Side-chain changes in a minibinder against B1L550

The target is the protein with UniProt accession B1L550, or possibly one domain of it.

Target sequence: MRLPEELLERARDIHSEAPSHRIKLDRVGSFGLKVPVEFKGFLLLAEADVWVSLPEGRRGVDLSRQVEAIYELSNPPKDPFSLCREAAISLLEKLNYADSSGVSIRFDAPLQDGESLKYYGVEISSIASDEIINKIRVEILGMTACPCTAELIRAYKSSEIAATHTQRSLGILEVSTKAEHPDPDKLASIIERAMSSPLRTYTKRPDEGGLVIRSLSNARLAEDVVREMIHLFLEEFGHLPEDTHILAAVRSMESVHMHDIYAERSFSLDEIRKEISSH

Starting binder sequence: SREEFLEYRKLLLEAFKLLFEAMKLLREGNPEEALRLLEKAFELAQRAFELAEYDPATQLALYLMAQIRELQAEAYKKLGDKERAKELKEEARELEEELGKLY

This is the structural model for those sequences.
């Protein structure tokens, strides 16, 4: 049922009133919107969140304007990084009572895996105020092999047996910067190269054996996977602004345990350079 | 195949272009011309759906088909054809339900 439009003239504009409790809000928005994007030639359906700040003197946000802003920019489909940035700016312009705006866009990025595709998780955001802060989080699964069990088995049978447990591990890189978003494929590559072996979409038994052998040859503690991710990140992205913030983490789904192992380090580029140069 | 991937992309981008133009026509009060574009857009999206080789491609084609049906319903409502608008709204809902099964 649609109510008559003439009622709009008689109803109060609730949004523009002052609230009974004059408390500013940091994020008021519409979350879980579906938007089309184009990522490296692939057309994908992404999920977006949009928000603005709300000053203490304004009761509500015009949520339909928020939704309209991102839908207008997403049709026809375009690069999700441009969409994210442009929508954040548009929100701040259209909702001029706000001090800041933000947009997050989530999608599964395709990655060539032989003759198949595999996917890894990407979430980008742009927060607009006096300046724009861009954030990207990449998550990709790899294979890890435990070096402690490998050494124990080697000691038991000398060098006659090369064995250890292998498992899936989720690698995470998150970057917050005033520069443009880093390329998610490069972040995913850093994570995979830090692991013992990549995971494949499909393997036959000879290929499967090769992955296991590769993992055994490159066994790493979760802590050392994180350290390697940081090392590789600095090689590729050390040129970013000094106040760029990074989180590097691994969650290992250990095959011989009922629980996961987790390792994490967060840092700014300024901080990590001082730490490394003191050794 | 690479040929099917490129044809899917071509069809889907043209369908989005027509959808965008139809949205503009609806805002300008021209629902009849918007419907003409939306009929072509749906044909292209449906052909793209048939070519989709992976789940994300299928998801996007279904999303587009549902959006086109929603706008067609809006256009018919502006023309006073409430029965056709209701049918198209139901088709949009069915397409959205199919999209949800892929998550």
């Amino acid at each position: 049922m649609r109510l008559p439009e003439e009622l709009l003239e008689r109803a109060r504009d609730i949004h523009s009133e002052a609230p009974s409790h004059r408390i500013k809000l940091d994020r008021v928005g519409s979350f879980g919107l579906k938007v089309p994007v184009e990522f490296k030639g692939f057309l994908l359906l992404a999920e977006a969140d949009v928000w603005v700040s709300l000053p203490e003197g304004r009761r509500g946000v015009d949520l339909s304007r928020q939704v309209e802003a991102i839908y207008e920019l997403s049709n026809p489909p375009k690069d999700p990084f441009s969409l994210c940035r442009e929508a954040a700016i548009s929100l701040l312009e259209k909702l001029n009572y706000a001090d800041s705006s933000g947009v997050s866009i989530r999608f599964d990025a395709p990655l060539q895996d032989g003759e198949s595709l595999k996917y890894y998780g990407v979430e980008i955001s742009s927060i607009a105020s006096d300046e724009i802060i861009n954030k990207i989080r990449v998550e990709i699964l790899g294979m890890t092999a435990c070096p402690c069990t490998a050494e124990l088995i080697r000691a038991y049978k000398s060098s006659e047996i090369a064995a250890t447990h292998t498992q899936r591990s989720l690698g995470i890189l998150e970057v917050s910067t005033k520069a443009e978003h880093p390329d998610p494929d490069k972040l995913a590559s850093i994570i995979e190269r830090a692991m013992s072996s990549p995971l494949r979409t499909y393997t036959k038994r000879p290929d499967e054996g090769g992955l296991v052998i590769r993992s055994l040859s490159n066994a790493r503690l979760a802590e050392d996977v994180v350290r390697e991710m940081i090392h590789l990140f600095l090689e590729e992205f050390g040129h970013l602004p000094e106040d760029t913030h990074i989180l590097a983490a691994v969650r290992s789904m250990e095959s011989v345990h009922m629980h996961d192992i987790y390792a994490e380090r967060s840092f700014s580029l300024d901080e990590i350079r001082k730490e490394i140069s003191s050794h | 195949s690479r040929e099917e991937f490129l044809e899917y992309r071509k069809l889907l981008l043209e369908a989005f272009k027509l959808l965008f133009e139809a949205m503009k026509l609806l805002r300008e009060g021209n629902p009849e011309e918007a419907l003409r574009l939306l009929e072509k857009a749906f044909e292209l999206a449906q052909r793209a759906f048939e070519l989709a080789e992976y789940d994300p491609a299928t998801q996007l084609a279904l999303y587009l088909m549902a959006q086109i049906r929603e706008l067609q319903a809006e256009a018919y409502k502006k023309l006073g054809d409430k029965e056709r608008a209701k049918e198209l709204k139901e088709e949009a809902r069915e397409l959205e339900e199919e999209l949800g099964k892929l998550y």

All structures and binding effects described here are computed by a model, not measured.

1. With F20N, in the binder's first helix, predicted binding is essentially unchanged. The phenylalanine rests against N75 in a target loop, and asparagine keeps that contact while adding a hydrogen bond to the N75 backbone. Elsewhere, some new packing appears, but binder Y103 loses its hydrogen bond to target K34. An aromatic ring seems unnecessary at position 20. The starting design remains the running best.

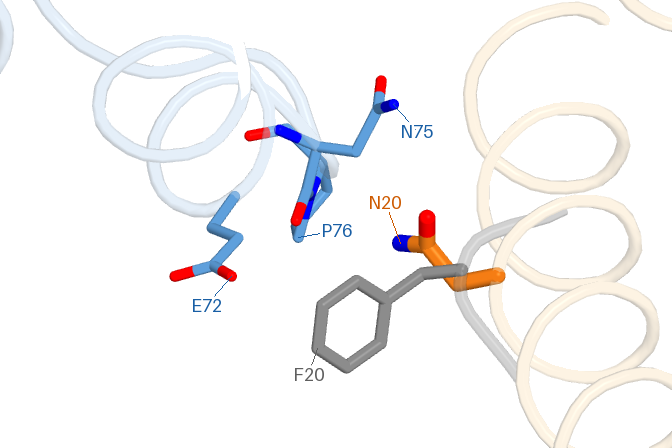
F20N beside target E72, N75 and P76, with the old side chain in gray, the new one in orange and the target's residues in blue. In every panel, a dashed line is a polar contact in that particular model; a bond that most other predictions lack is treated as absent in the text.

2. F20Q, a longer amide at the same position, also leaves predicted binding about the same. Glutamine exchanges the ring's packing against target N75 for a hydrogen bond to that residue's backbone, and the bond from binder Y103 to target K34 is again lost. The exchange appears to be an even one, and the change is not kept.

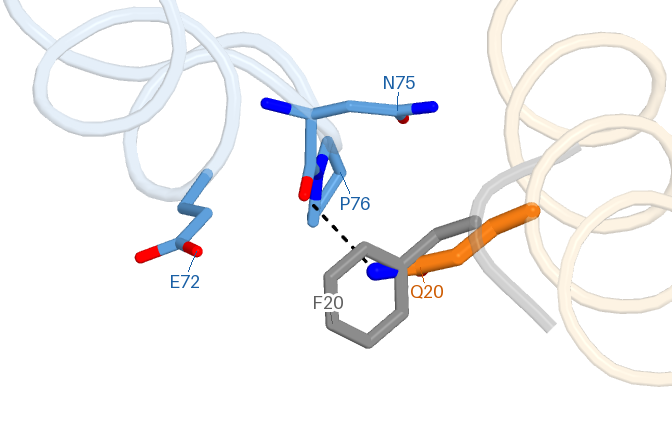
F20Q with target E72, N75 and P76.

3. L60W, in the binder's third helix, is far inferior by the score. The leucine sits among target P36, L43, L44 and L45, a hydrophobic patch on the strands. The tryptophan variant cannot be placed reliably on the target, so its contacts are unknown. A plausible inference is that the rigid double ring is too large for this site and keeps the surfaces apart. Leucine stays.

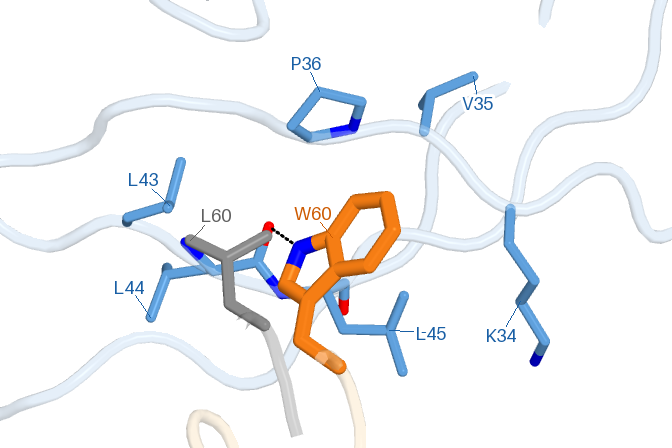
L60W among target K34, V35, P36, L43, L44 and L45.

4. F20R improves predicted binding. Where phenylalanine meets only target N75, arginine lies along both N75 and P76. Binder F16, a helical turn away, gains packing and a backbone hydrogen bond with target N75, and binder L99 now meets target K34. No salt bridge appears, so the benefit may come from the side chain's reach and a closer fit to the loop. This variant becomes the running best.

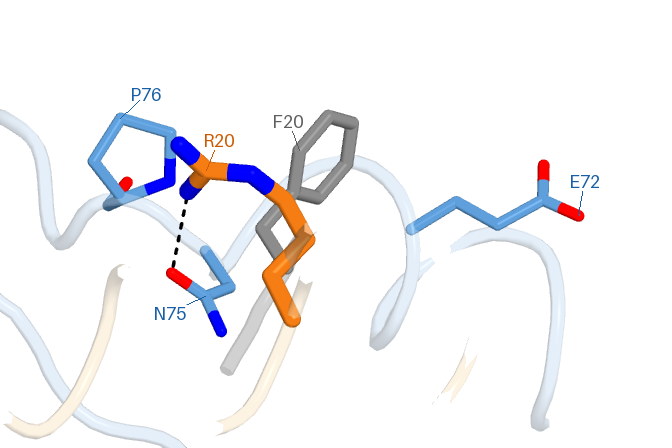
F20R next to target E72, N75 and P76.

5. A57T, in the third helix, makes no appreciable difference to predicted binding. Alanine has no lasting contact with the target, and threonine only grazes target L43 and L44. Nearby contacts shift both ways: binder Q59 gains one with target L45, for example, while binder F16 loses its backbone hydrogen bond to target N75. The change is set aside.

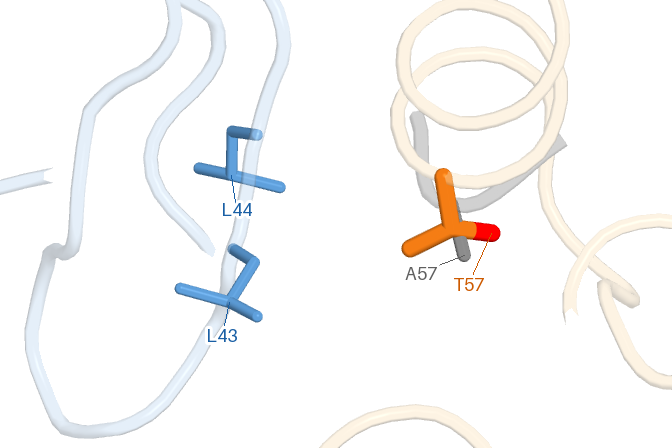
A57T with target L43 and L44.

6. Y63D, farther along the third helix, leaves predicted binding roughly unchanged. Tyrosine covers target K34, P36 and L45 and forms a hydrogen bond to the K34 backbone, whereas aspartate retains only the L45 contact. New packing of binder P56 against target L44, and of binder Q59 against target L45, may compensate. The running best keeps its tyrosine.

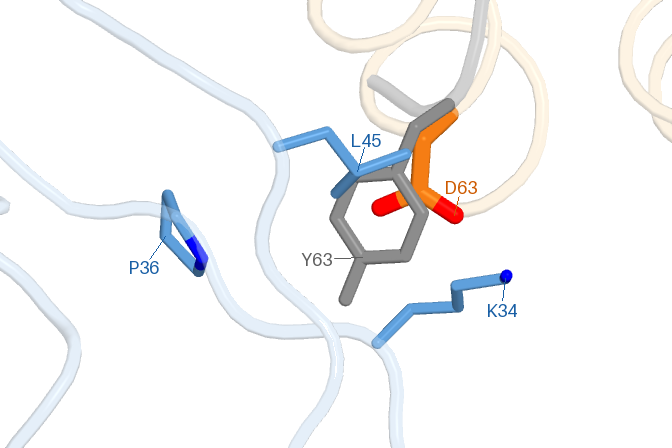
Y63D facing target K34, P36 and L45.

7. A57M is superior by the score. Methionine makes a glancing contact with target Y119, where alanine has no steady partner. Binder Y54 gains a hydrogen bond to the backbone of target L117, while binder L13 and L60 lose touch with target P77 and P36, respectively. A long, flexible nonpolar side chain may help seat this edge of the interface, but the contacts explain the gain only weakly. A57M joins F20R in the running best.

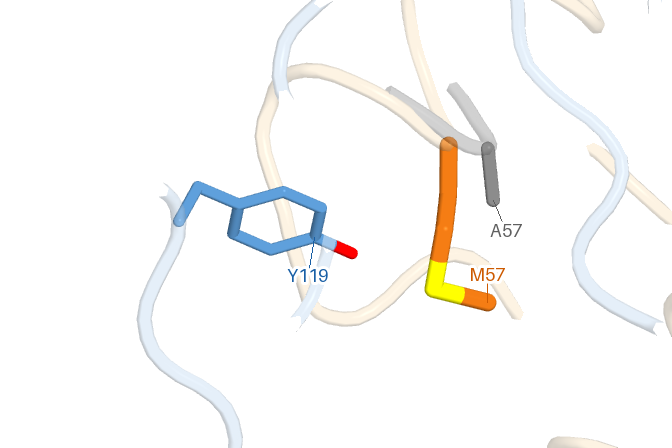
A57M near target Y119.

8. With Q59R, also in the third helix, predicted binding stays about level. Glutamine only brushes target L45, while arginine lies against it and forms a salt bridge with target D108. Other contacts appear too, but binder Y54 loses its hydrogen bond to target L117. A salt bridge often does little more than repay the cost of stripping water from its charges, which may be the case here. The change is not carried forward.

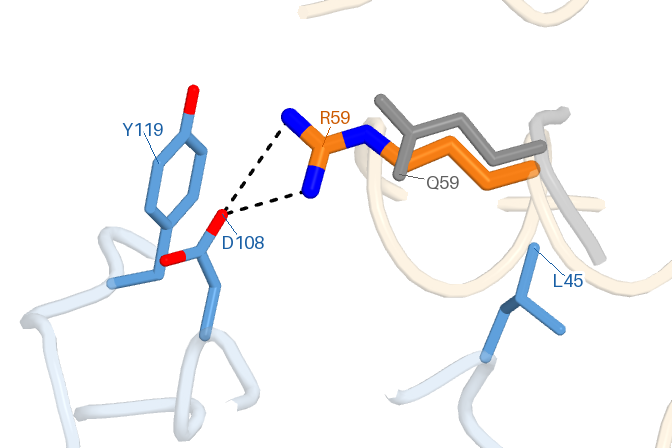
Q59R with target L45, D108 and Y119.

9. L13D, in the first helix, is on a par with the running best by the score. Leucine leans on target L43, which the shorter, charged aspartate scarcely reaches. Binder F16 picks up a contact with that same target leucine, suggesting that a neighbour can cover for the loss. The running best retains L13.

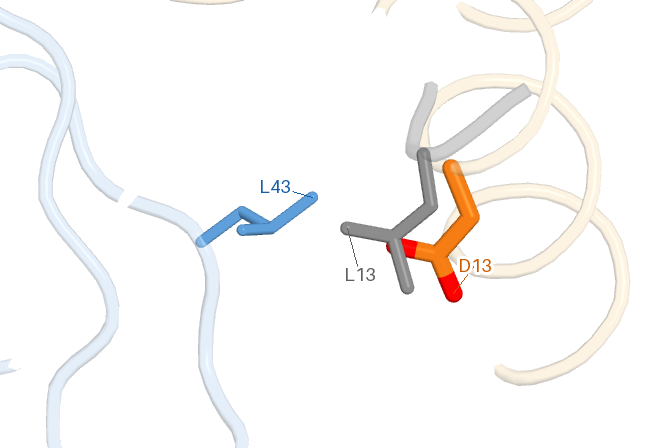
L13D beside target L43.

10. F5W, near the start of the first helix, reduces predicted binding. Tryptophan keeps the phenylalanine's contact with target F42 and also reaches target L117. However, binder R9 loses its hydrogen bond to the backbone of target G41, binder L12 leaves target L43, and binder Y54 trades its bond to target L117 for other contacts. The larger ring seems to gain surface at the cost of unsettling its neighbours, and it is not kept.

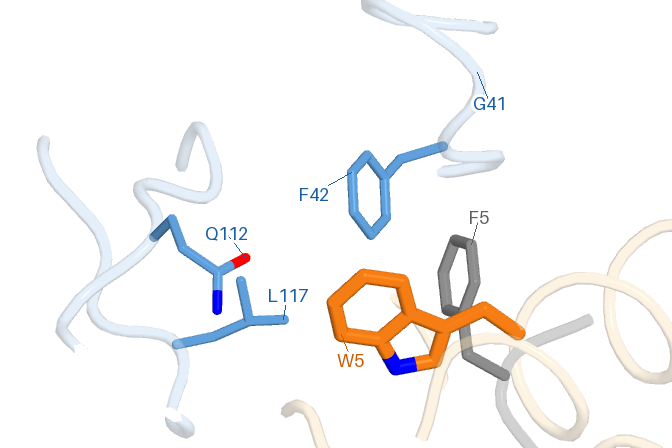
F5W among target G41, F42, Q112 and L117.

11. L60I leaves predicted binding much as it is. Isoleucine touches target L43, L44 and L45, as leucine does, and also reaches target P36. Binder Y103 gains a hydrogen bond to target K34, while binder R9 slips off target L43. The patch apparently accepts a differently branched hydrophobe of the same size. The running best is unaltered.

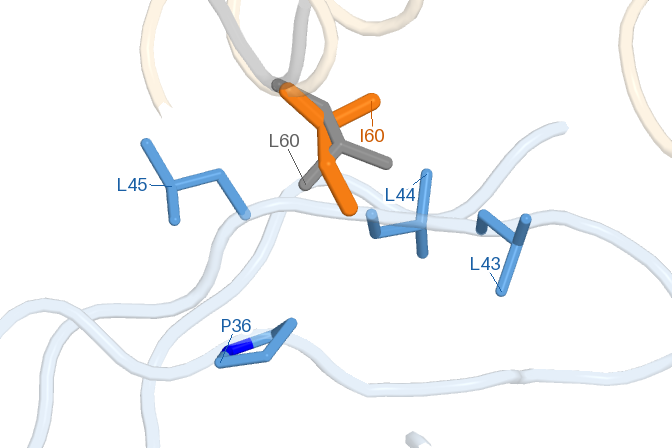
L60I against target P36, L43, L44 and L45.

12. With F5Y, predicted binding is improved. The ring still lies against target F42, and the tyrosine adds a hydrogen bond to the backbone of target L43. In contrast to tryptophan, it disturbs no other contact. The likely explanation is that its hydroxyl finds a backbone partner from a ring position that already fits. F5Y is carried forward with F20R and A57M.

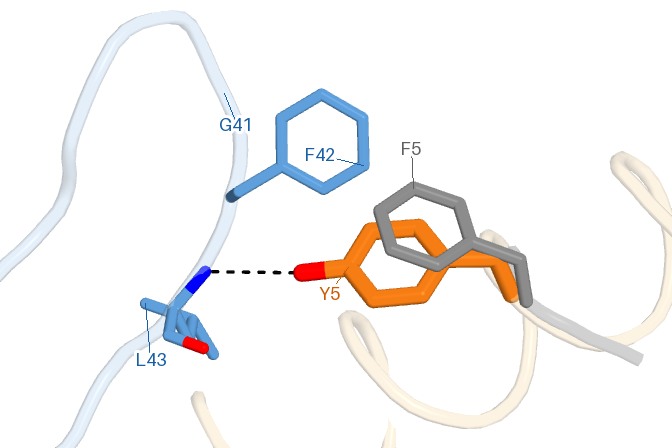
F5Y with target G41, F42 and L43.

13. Y54D/Y63W is superior by the score. In the binder loop before the third helix, Y54 contacts target L117 and Y119 and bonds to the L117 backbone. Aspartate gives up L117 but stays against Y119 and forms a hydrogen bond with it, a natural pairing of carboxylate and phenol. At binder position 63, tryptophan presents a broader ring to the same target K34, P36 and L45. Binder K77 also comes near target R2, a potentially repulsive pairing. Neither change is tested alone, so the credit cannot be divided, and both enter the running best.

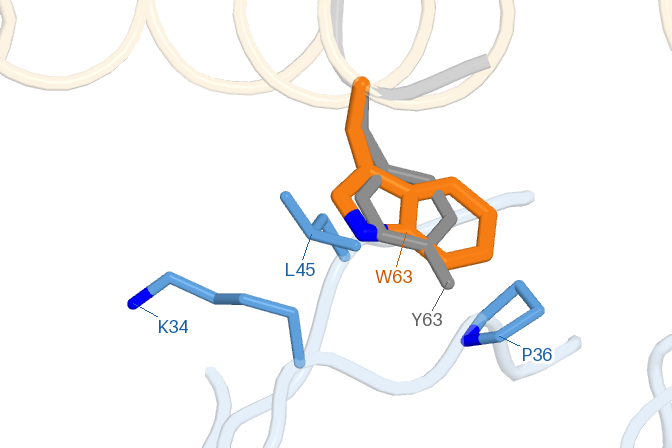
Y63W over target K34, P36 and L45.

14. Q59M/W63F leaves predicted binding essentially unchanged. Methionine, like glutamine, only skims target L45, and phenylalanine meets the same target K34, P36 and L45 as tryptophan. A hydrogen bond from binder R20 to target N75, present in the running best, is lost. A smaller ring seems adequate at position 63, at least alongside M59. Neither change is kept.

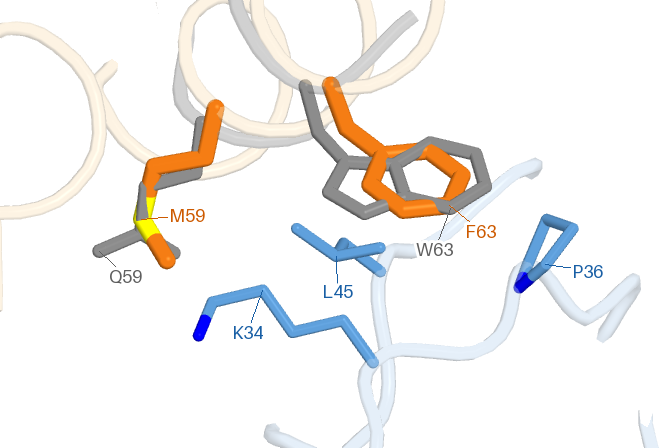
Q59M/W63F with target K34, P36 and L45.

15. R20N/L60F is about equal to the running best by the score. Asparagine keeps a hydrogen bond to target N75 but gives up arginine's packing against N75 and P76, and binder F16 loses its backbone bond to that loop. Phenylalanine covers the leucine's partners, target L43, L44 and L45, and adds P36. The changes may each be neutral or may offset one another, but in this pairing position 60 accommodates a single ring. Neither is adopted.

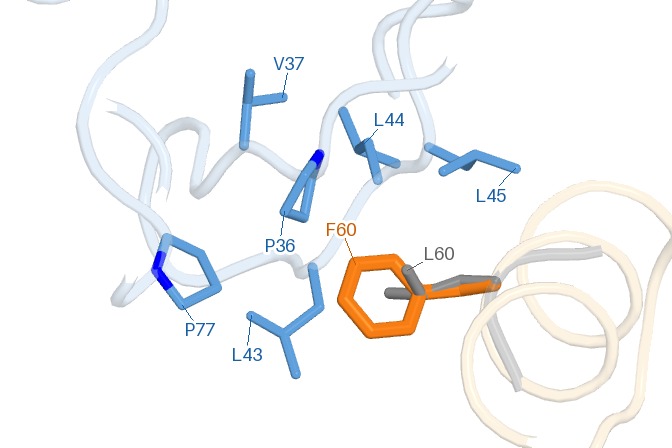
L60F among target P36, V37, L43, L44, L45 and P77.

The best design overall is variant 13, which carries F5Y/F20R/Y54D/A57M/Y63W. It is far superior to the starting design by the score, and its interface is predicted with confidence.

Final binder sequence: SREEYLEYRKLLLEAFKLLREAMKLLREGNPEEALRLLEKAFELAQRAFELAEDDPMTQLALWLMAQIRELQAEAYKKLGDKERAKELKEEARELEEELGKLY

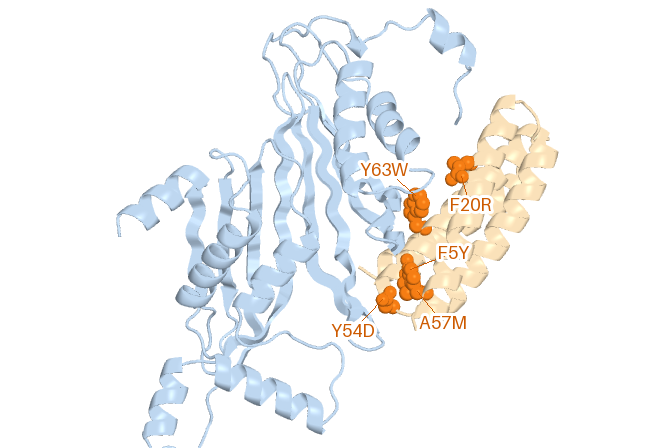
The whole final complex, with the target in pale blue, the binder in pale orange and the side chains that differ from the start as orange spheres.

The predictions favor a binder that covers the target's hydrophobic strand residues P36, L43, L44 and L45, here with binder L12, L13, F16, L60, W63 and L99. Binder position 60 suits a moderately sized hydrophobe: leucine, isoleucine or, in the one pairing tested, phenylalanine. Position 63 is more permissive, since aromatic rings cover the most surface but even aspartate is tolerated, as it is at position 13.

Around that patch, the predictions favor side chains that combine packing with a hydrogen bond. Tyrosine at binder position 5 engages target F42 and the L43 backbone, and arginine at 20 lies along target N75 and P76. Binder R9, which is never varied, pairs with target E38 and bonds to the G41 backbone. Near target Y119, methionine is favored at binder position 57, as is aspartate at 54 when accompanied by W63.

The side chain to avoid is tryptophan at binder position 5 and, above all, at 60. An extra polar contact is also no guarantee of improved predicted binding, as the amides at 20 and arginine at 59 show, so each new interaction has to be weighed against those it displaces.